Antibody recognition of a FERM domain-containing protein from Macrostomum lignano

The surface that the antibody covers on this flatworm protein combines strands bearing hydrophobic side chains with an adjoining stretch of short helix and loop rich in aspartate and glutamate. The binder is an Fv, made of heavy-chain (HC) and light-chain (LC) variable domains.

Target: MFIVVKYGDNKQQLFNPKCLAQALLANIRERCGCSEDDVLDLSDEDGNVKRISKRLDEDPEIVFRDRESLILVKEIKMTSSEGAEERLYMPLLDQLEDDDSFISEFPGIGEL

Starting antibody: VH: QVQLQQSRAELARPGASVKMSCKASGYISGRYKIQWVKQRPGQALEWIGYIIVGIGETKNNQKFKDKATLTADKSSSTAYMQLSSLTSDDSAVYYCARRIKDRGYWGQGTTLTVSS VL: DIVLTQSPAILSVTPGDSVSLSCRASQSVETSLHWYQQRSHESPRLLITYVSTLMSGIPSRFSGNGSGTDFTLNINSVETEDFGMYFCQQKQGDSRTFGGGTKLEIK

The two are predicted to dock like this:
Amino acid sequence: MFIVVKYGDNKQQLFNPKCLAQALLANIRERCGCSEDDVLDLSDEDGNVKRISKRLDEDPEIVFRDRESLILVKEIKMTSSEGAEERLYMPLLDQLEDDDSFISEFPGIGEL
Amino acid sequence: QVQLQQSRAELARPGASVKMSCKASGYISGRYKIQWVKQRPGQALEWIGYIIVGIGETKNNQKFKDKATLTADKSSSTAYMQLSSLTSDDSAVYYCARRIKDRGYWGQGTTLTVSS
Amino acid sequence: DIVLTQSPAILSVTPGDSVSLSCRASQSVETSLHWYQQRSHESPRLLITYVSTLMSGIPSRFSGNGSGTDFTLNINSVETEDFGMYFCQQKQGDSRTFGGGTKLEIK
Repeated sequence: MFIVVKYGDNKQQLFNPKCLAQALLANIRERCGCSEDDVLDLSDEDGNVKRISKRLDEDPEIVFRDRESLILVKEIKMTSSEGAEERLYMPLLDQLEDDDSFISEFPGIGEL
Repeated sequence: QVQLQQSRAELARPGASVKMSCKASGYISGRYKIQWVKQRPGQALEWIGYIIVGIGETKNNQKFKDKATLTADKSSSTAYMQLSSLTSDDSAVYYCARRIKDRGYWGQGTTLTVSS
Repeated sequence: DIVLTQSPAILSVTPGDSVSLSCRASQSVETSLHWYQQRSHESPRLLITYVSTLMSGIPSRFSGNGSGTDFTLNINSVETEDFGMYFCQQKQGDSRTFGGGTKLEIK
């Protein structure tokens, strides 16, 4: 079983998810050249984040399908107008950088 | 209907400052990126910078770092650009723009005329 | 400090002609090269992202190719609505620059 992680200027690499999420994300950081300061995660192509960064001591294989194509994302924090802390994920795939439709993790913000 | 509505044309004197606005409507997300672009008459486009509304992060073209200040008001979905220390070189049309999926959206432009 | 040089500056054609507009970057921009159209008295319009990806609603007579430093916008069978300015743009992090443009005008 392997997953495909998309990042950068239309780049992709294959990863084996049969390990702890911490190990998987460390491999992704190293091989994709990500900042040490970024909180990384993976999203499907519809913006649904797998949230493996919240389960670092677990084996994340169950949340993936074999050969699933995923988008590398980083977590950002913001405060809602009501003061609640919210989490958004910024895509690290350049083709999605300026695409406002890629909203991960906060359903309801942008719907009117 | 996704729209970017920009503020009215401005007439200013050299040395003054102006603040123009760009109101987004029709599709509002937790973060969205508003680009600002300058175009002098008959000339090419110049990228001024962007602001990520929702986070408040800004990036400016180095040429405009002391000229343009980008801000936003999350609650009104409005991005602002303030131009300071105006000269005749600042006379231009200023556009805001964003992208949603495979569609780009542009405001109608705000014309700034700087004259003595 | 990436400079985009567009050529020719002016291209005079008859409707039905096929044309190619050139954009050359002073250094590699990989595939982060984008094309805009601006008709007289209108806002710019994004035609193509990342070299060859057509935006929604853009006619298929437009196409793009290239990589690195040399890029081309192709228009097969120019229509009267296609006359105007064409700009290329590169996006490399905080560096986002436009070319000087090519004016497509009726002969």

Numbering is sequential along each chain and follows no antibody scheme. Antibody residues carry an HC or LC prefix, and unprefixed residues belong to the target. All structures, and the effect of every substitution, are inferred by computation rather than measured. Each round modifies the template, the best design so far, and a variant replaces it only if predicted to bind better.

In round one, HC Arg31Leu and HC Lys33Leu, placed together in the starting antibody, seem strongly unfavorable to predicted binding. In the template's CDR-H1 loop, HC Arg31 rests against Leu88, while HC Lys33 forms a salt bridge with Asp98 and hydrogen-bonds through its backbone to Asp100. The variant cannot be placed reliably on the target, but removing positive charge beside an acidic loop is a plausible cause.

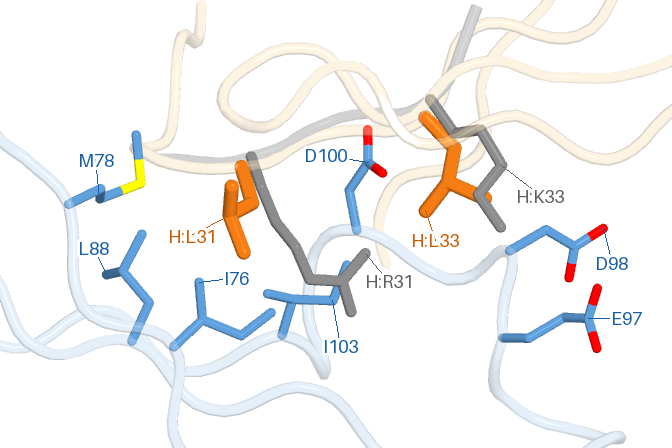
HC Arg31Leu and HC Lys33Leu near Leu88, Asp98 and Asp100, with old side chains gray, new ones orange and target residues blue. Dashes in these pictures mark polar contacts in a single prediction; a bond that most other predictions lack is treated as absent in the text.

For HC Gly30Arg with HC Ile100Asn, the computed outcome is a large loss. HC Gly30 has no lasting contact, and HC Ile100, in CDR-H3, only grazes Asp99, Asp100 and Ser101. The variant's position is again uncertain, and such sparse contacts do not explain the result.

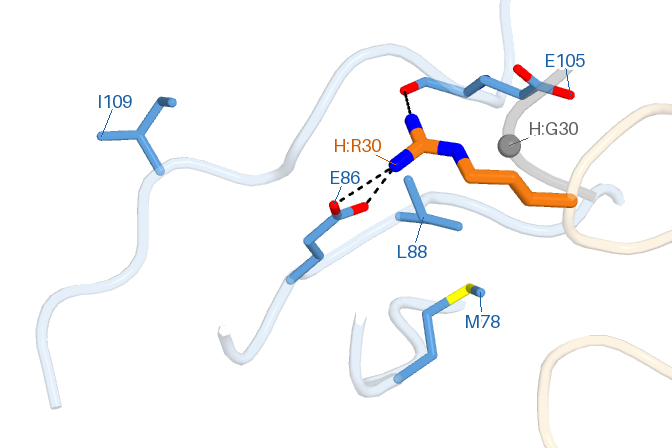
HC Gly30Arg with Met78, Glu86, Leu88 and Glu105.

The next round, HC Tyr32Trp with HC Arg98Lys, probably brings a loss in predicted affinity. HC Tyr32 lies against Asp100, which the bulkier tryptophan hardly reaches. Lysine retains the salt bridge from HC Arg98 to Asp100, so preserving the charge pair is not enough here.

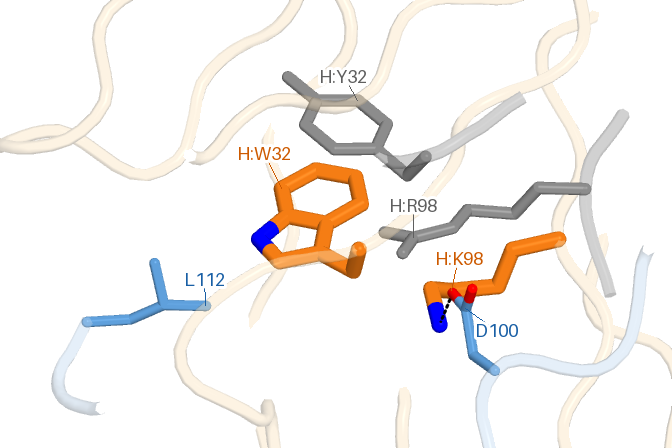
HC Tyr32Trp and HC Arg98Lys with Asp100 and Leu112.

Engineered into the template, HC Tyr32Phe and HC Lys101Pro greatly loosen modelled binding. No dependable arrangement emerges. HC Lys101 normally leans on Ser101 and makes a backbone hydrogen bond to Asp99. Proline, which lacks an amide hydrogen and restricts the backbone, may disrupt this, although the hydroxyl lost from HC Tyr32 could also matter.

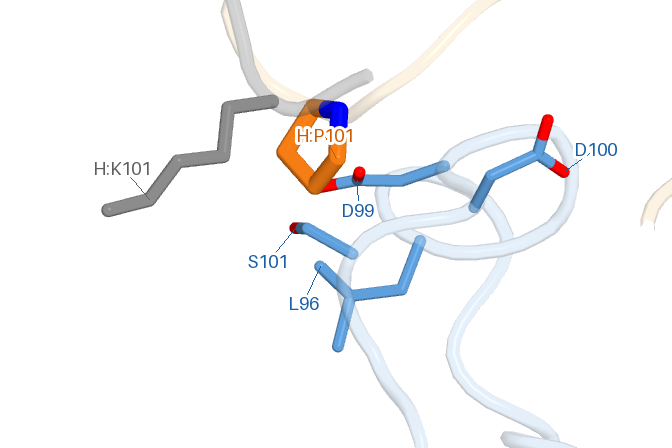
HC Lys101Pro, laid onto the earlier design's pose, with Asp99, Asp100 and Ser101.

According to the model, HC Gly30Arg with HC Glu57Tyr probably raises affinity greatly. Neither original residue holds a steady contact. HC Arg30 now forms a salt bridge with Glu105 and lies against Glu111, while HC Tyr57, in CDR-H2, covers Ile76, Met78 and Leu88. An aromatic ring suits this hydrophobic patch better than a carboxylate, and the same arginine appeared in an earlier loss, so the tyrosine may well be important. This variant becomes the template.

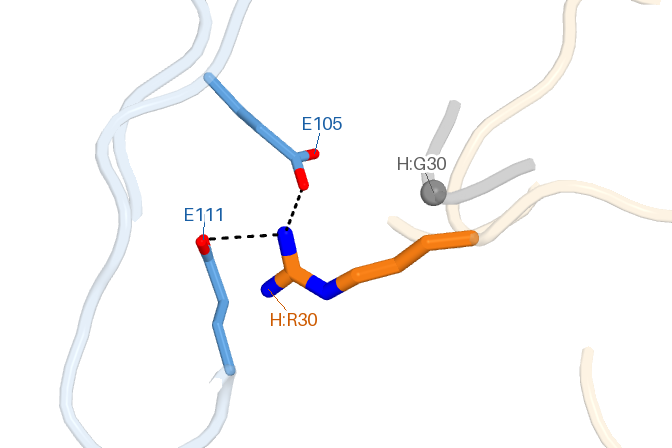
HC Gly30Arg with Glu105 and Glu111, the old binder laid onto the new pose.

The variant carrying HC Tyr57Pro and LC Thr31Asn is expected to bind far worse. Of the patch under the tyrosine, proline reaches only Met78. In CDR-L1, asparagine still hydrogen-bonds to Asp9 but lacks the backbone bond made by LC Thr31. The antibody shifts on the target, perhaps because both footholds weaken at once.

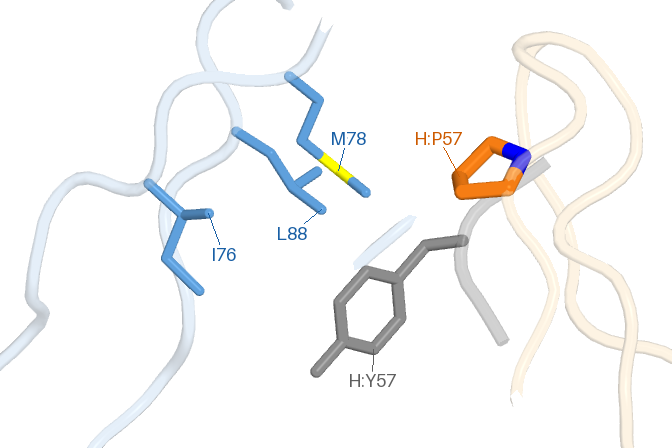
HC Tyr57Pro with Ile76, Met78 and Leu88.

It seems that HC Lys33Leu, HC Tyr57Glu and HC Arg99Lys together are highly unfavorable to predicted binding. Leucine keeps the backbone bond to Asp100 but gives up the salt bridge with Asp98 and a hydrogen bond to the Glu97 backbone. Glutamate merely brushes Ile76, and the antibody again shifts. HC Lys99 preserves the arginine's backbone pairing with Asp100, making the other two substitutions likelier causes.

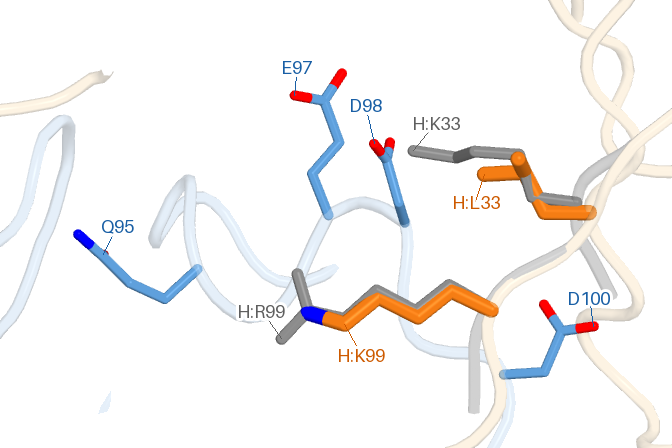
HC Lys33Leu and HC Arg99Lys with Glu97, Asp98 and Asp100, the old binder laid onto the new pose.

The predicted outcome of HC Arg31Leu with HC Tyr32Ser is an improvement. HC Arg31 surrenders a salt bridge with Glu86 and a hydrogen bond to the Arg87 backbone, and leucine settles against the nonpolar Leu88 and Ile103. Serine, like the tyrosine in this template, scarcely meets Asp100, but HC Tyr27 now engages that residue. Both substitutions are carried forward. Their success hints that HC Lys33Leu was the trouble in round one, although the template has since changed.

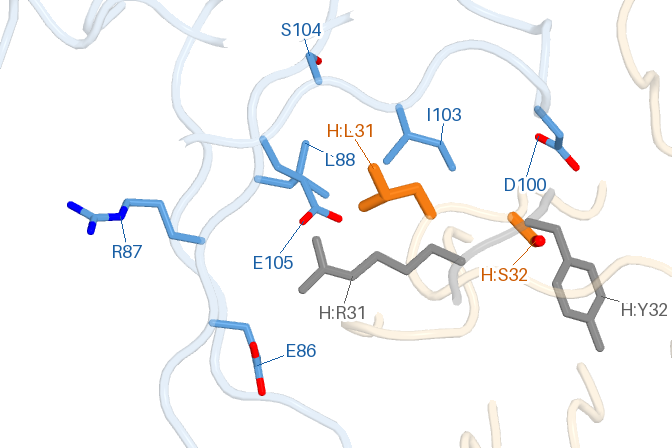
HC Arg31Leu and HC Tyr32Ser with Glu86, Leu88, Asp100 and Ile103.

HC Gly54Asn with HC Lys101Arg probably makes no real difference to computed affinity. Asparagine only skims Glu86, where glycine had no steady contact. Arginine keeps the backbone bond to Asp99, consistent with an interaction that needs no particular side chain, and adds contact with Ser101. The template stays as it is.

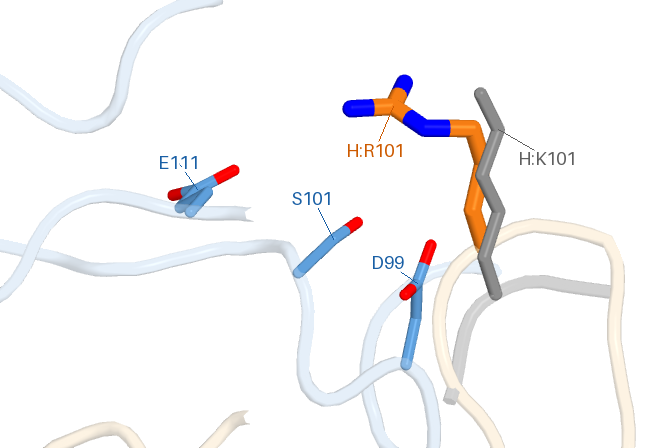
HC Lys101Arg with Asp99, Ser101 and Glu111.

Introduced together, HC Arg30Ser and HC Tyr57Gly loosen predicted binding. Serine cannot replace the salt bridge that HC Arg30 makes with Glu86 in this template, and glycine abandons Ile76, Met78 and Met90. HC Leu31 and HC Ile55 lose contacts too, suggesting that the larger side chains help seat their neighbors.

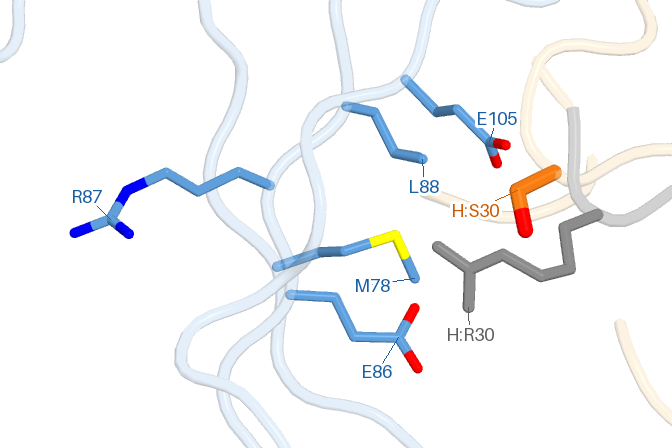
HC Arg30Ser with Met78, Glu86 and Leu88.

In the model, HC Ser32Lys, HC Tyr57Ile and LC Ser32Gly probably lower affinity sharply. Before and after substitution, HC position 32 stays at the margin of Asp100 and LC position 32 at the margin of Asp9. Isoleucine, however, loses hold of the hydrophobic patch, suggesting that reach and shape matter there as well as nonpolar character. HC Tyr27 also lets go of Asp100.

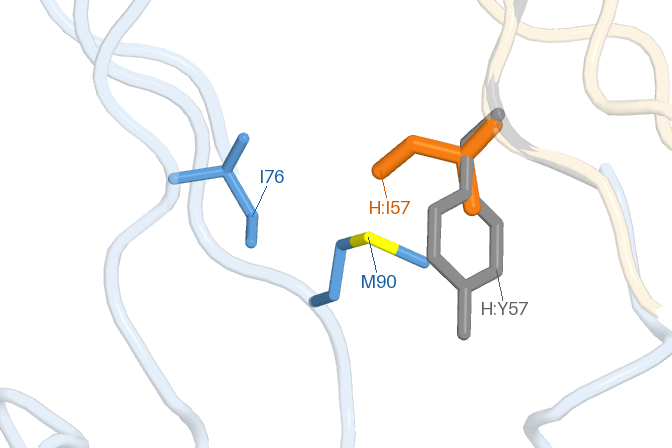
HC Tyr57Ile with Ile76 and Met90, the old binder laid onto the new pose.

The HC Lys59Arg and LC Thr31Gly variant probably binds worse, as modelled. Arginine fails to keep the salt bridge from HC Lys59, in CDR-H2, to Glu97. Glycine retains the backbone bond to Asp9 but has no hydroxyl for the side-chain bond. Either loss could account for the decline.

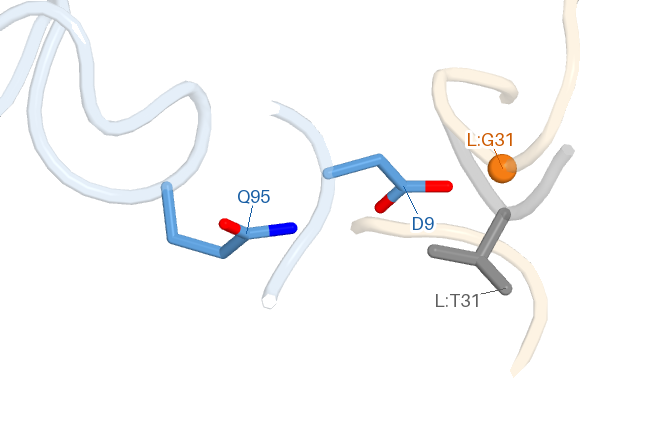
LC Thr31Gly with Asp9 and Gln95.

Placed in the template, HC Ile52Met and LC Tyr50Ala appear strongly unfavorable to computed binding. Methionine trades the isoleucine's contact with Leu88 for one with Met90. LC Tyr50, in CDR-L2, hydrogen-bonds to the Asp94 backbone and lies against Gln95, and alanine does neither. Releasing this short helix plausibly contributes to the loss.

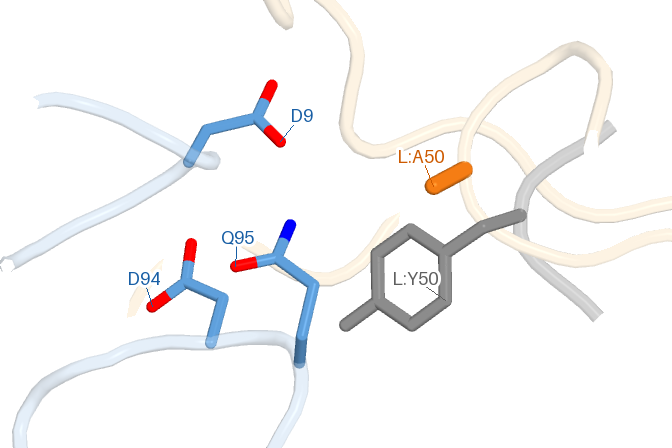
LC Tyr50Ala with Asp9, Asp94 and Gln95.

For HC Lys59Arg with LC Lys91Asn, the predicted result is a loss. This time arginine keeps the salt bridge with Glu97. In CDR-L3, the shorter, neutral asparagine hardly reaches Asp98, the charge partner of LC Lys91. That missing bridge is the clearest explanation, though both variants containing HC Arg59 fare worse.

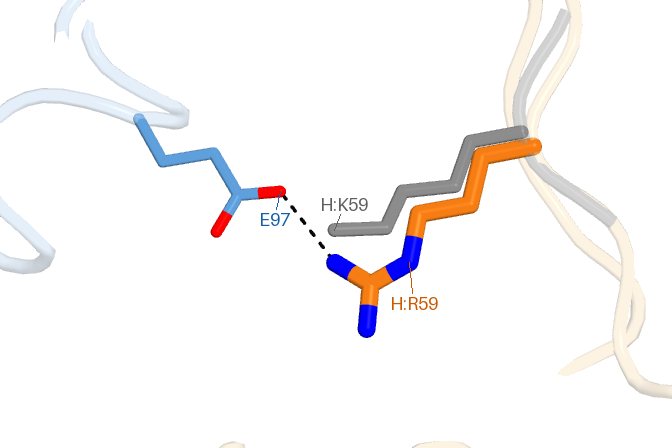
HC Lys59Arg with Glu97.

Combining HC Arg30Tyr, HC Leu31Gln and HC Ile55Val probably yields a gain in modelled affinity. Tyrosine exchanges the Glu86 salt bridge for hydrogen bonds to the backbone of Ser104, Glu105 and Phe106, and rests against Phe106. Glutamine replaces leucine's nonpolar contacts with hydrogen bonds to Ser104 and the Tyr89 backbone. Valine keeps Met78 and Leu88 but leaves Glu86. Neutral polar groups seem well matched to this exposed backbone, and all three substitutions enter the template.

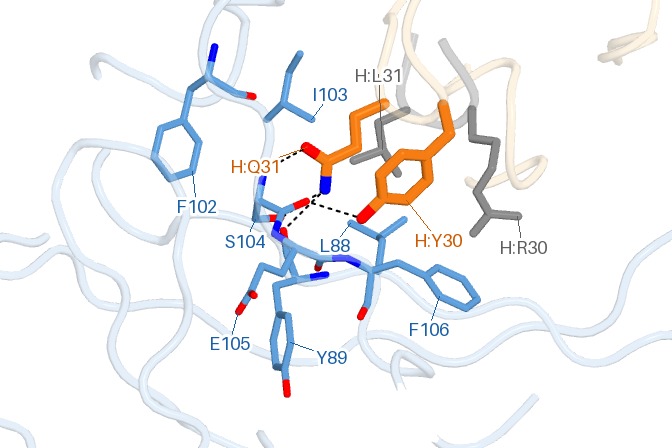
HC Arg30Tyr and HC Leu31Gln with Tyr89, Ser104, Glu105 and Phe106.

Built into this template, HC Gly54His and LC Thr31Val weaken predicted binding. Histidine, like glycine, only brushes Glu86. Valine resembles threonine in shape but lacks its hydroxyl, and the hydrogen bonds to Asp9 disappear, which may explain the decline. HC Gln31 also loses its bonds to Ser104.

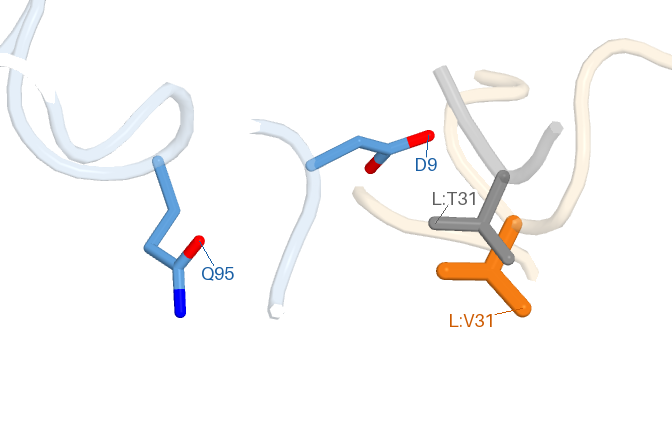
LC Thr31Val with Asp9 and Gln95.

By the model's estimate, HC Gln31Arg with HC Tyr57Leu probably reduces affinity greatly. Arginine still bonds to the Tyr89 backbone but exchanges Ser104 for Ile103, and HC Tyr30 loses its seat against Phe106. Leucine retains Met78 while releasing Ile76 and Met90. Both the polar network and the hydrophobic cover seem to suffer.

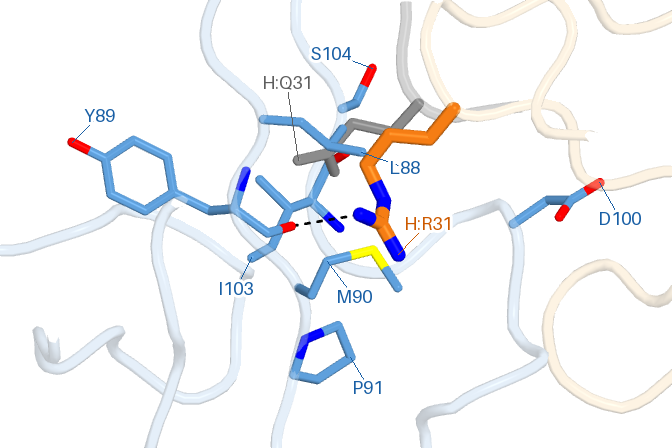
HC Gln31Arg with Leu88, Tyr89, Ile103 and Ser104.

The variant with HC Tyr30Phe and HC Lys59Tyr is predicted to bind worse. Phenylalanine lies against Ile103 and Phe106 but, lacking a hydroxyl, makes none of the tyrosine's hydrogen bonds to the target backbone. HC Tyr59 loses the lysine's salt bridge with Glu97, and HC Tyr50 disengages from that residue too. Either substitution could be responsible.

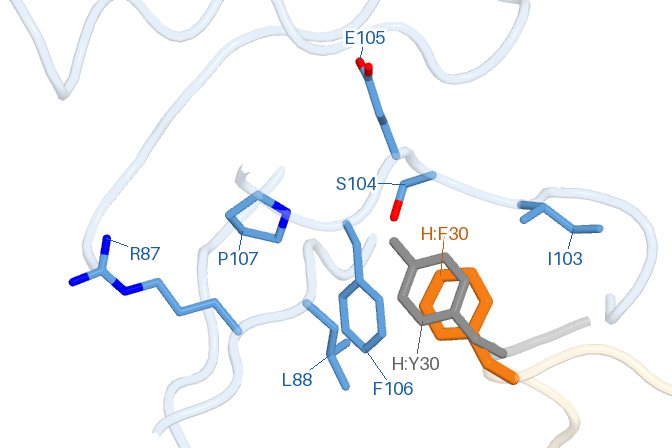
HC Tyr30Phe with Ile103, Ser104, Glu105 and Phe106.

The best design overall is therefore the last template, which differs from the start by HC Gly30Tyr, HC Arg31Gln, HC Tyr32Ser, HC Ile55Val and HC Glu57Tyr. It is predicted to bind far better than the starting antibody, and its interface is modelled with confidence.

Final antibody: VH: QVQLQQSRAELARPGASVKMSCKASGYISYQSKIQWVKQRPGQALEWIGYIIVGVGYTKNNQKFKDKATLTADKSSSTAYMQLSSLTSDDSAVYYCARRIKDRGYWGQGTTLTVSS VL: DIVLTQSPAILSVTPGDSVSLSCRASQSVETSLHWYQQRSHESPRLLITYVSTLMSGIPSRFSGNGSGTDFTLNINSVETEDFGMYFCQQKQGDSRTFGGGTKLEIK

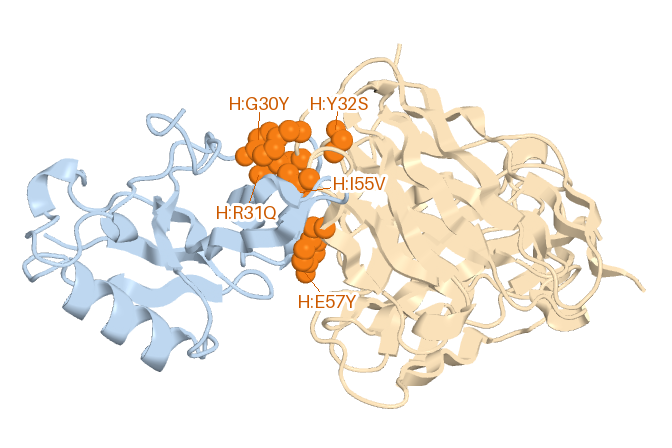
The final complex, with the target pale blue, the antibody pale orange and side chains that differ from the start as orange spheres.

The predictions favor a binder that gives each part of this surface its own chemistry, although no substitution is tested alone. The acidic stretch from Glu97 to Asp100 calls for positive charge, supplied by HC Lys33, HC Lys59, HC Arg98, LC Lys91 and LC Arg96, along with backbone hydrogen bonds from CDR-H3. The patch of Ile76, Met78, Leu88 and Met90 favors a broad aromatic side chain, HC Tyr57, supported by the aliphatic HC Ile52 and HC Val55. The backbone at Tyr89 and from Ser104 to Phe106 suits the neutral hydrogen-bonding groups of HC Tyr30 and HC Gln31. On the light chain, LC Thr31 offers a small hydroxyl side chain to Asp9, and LC Tyr50 a ring and hydroxyl to Asp94 and Gln95.

The same predictions argue against neutralizing the lysines that face the acidic stretch, replacing HC Tyr57 with a smaller or acidic residue, placing proline at HC position 101, and removing the hydroxyls that bond to the target.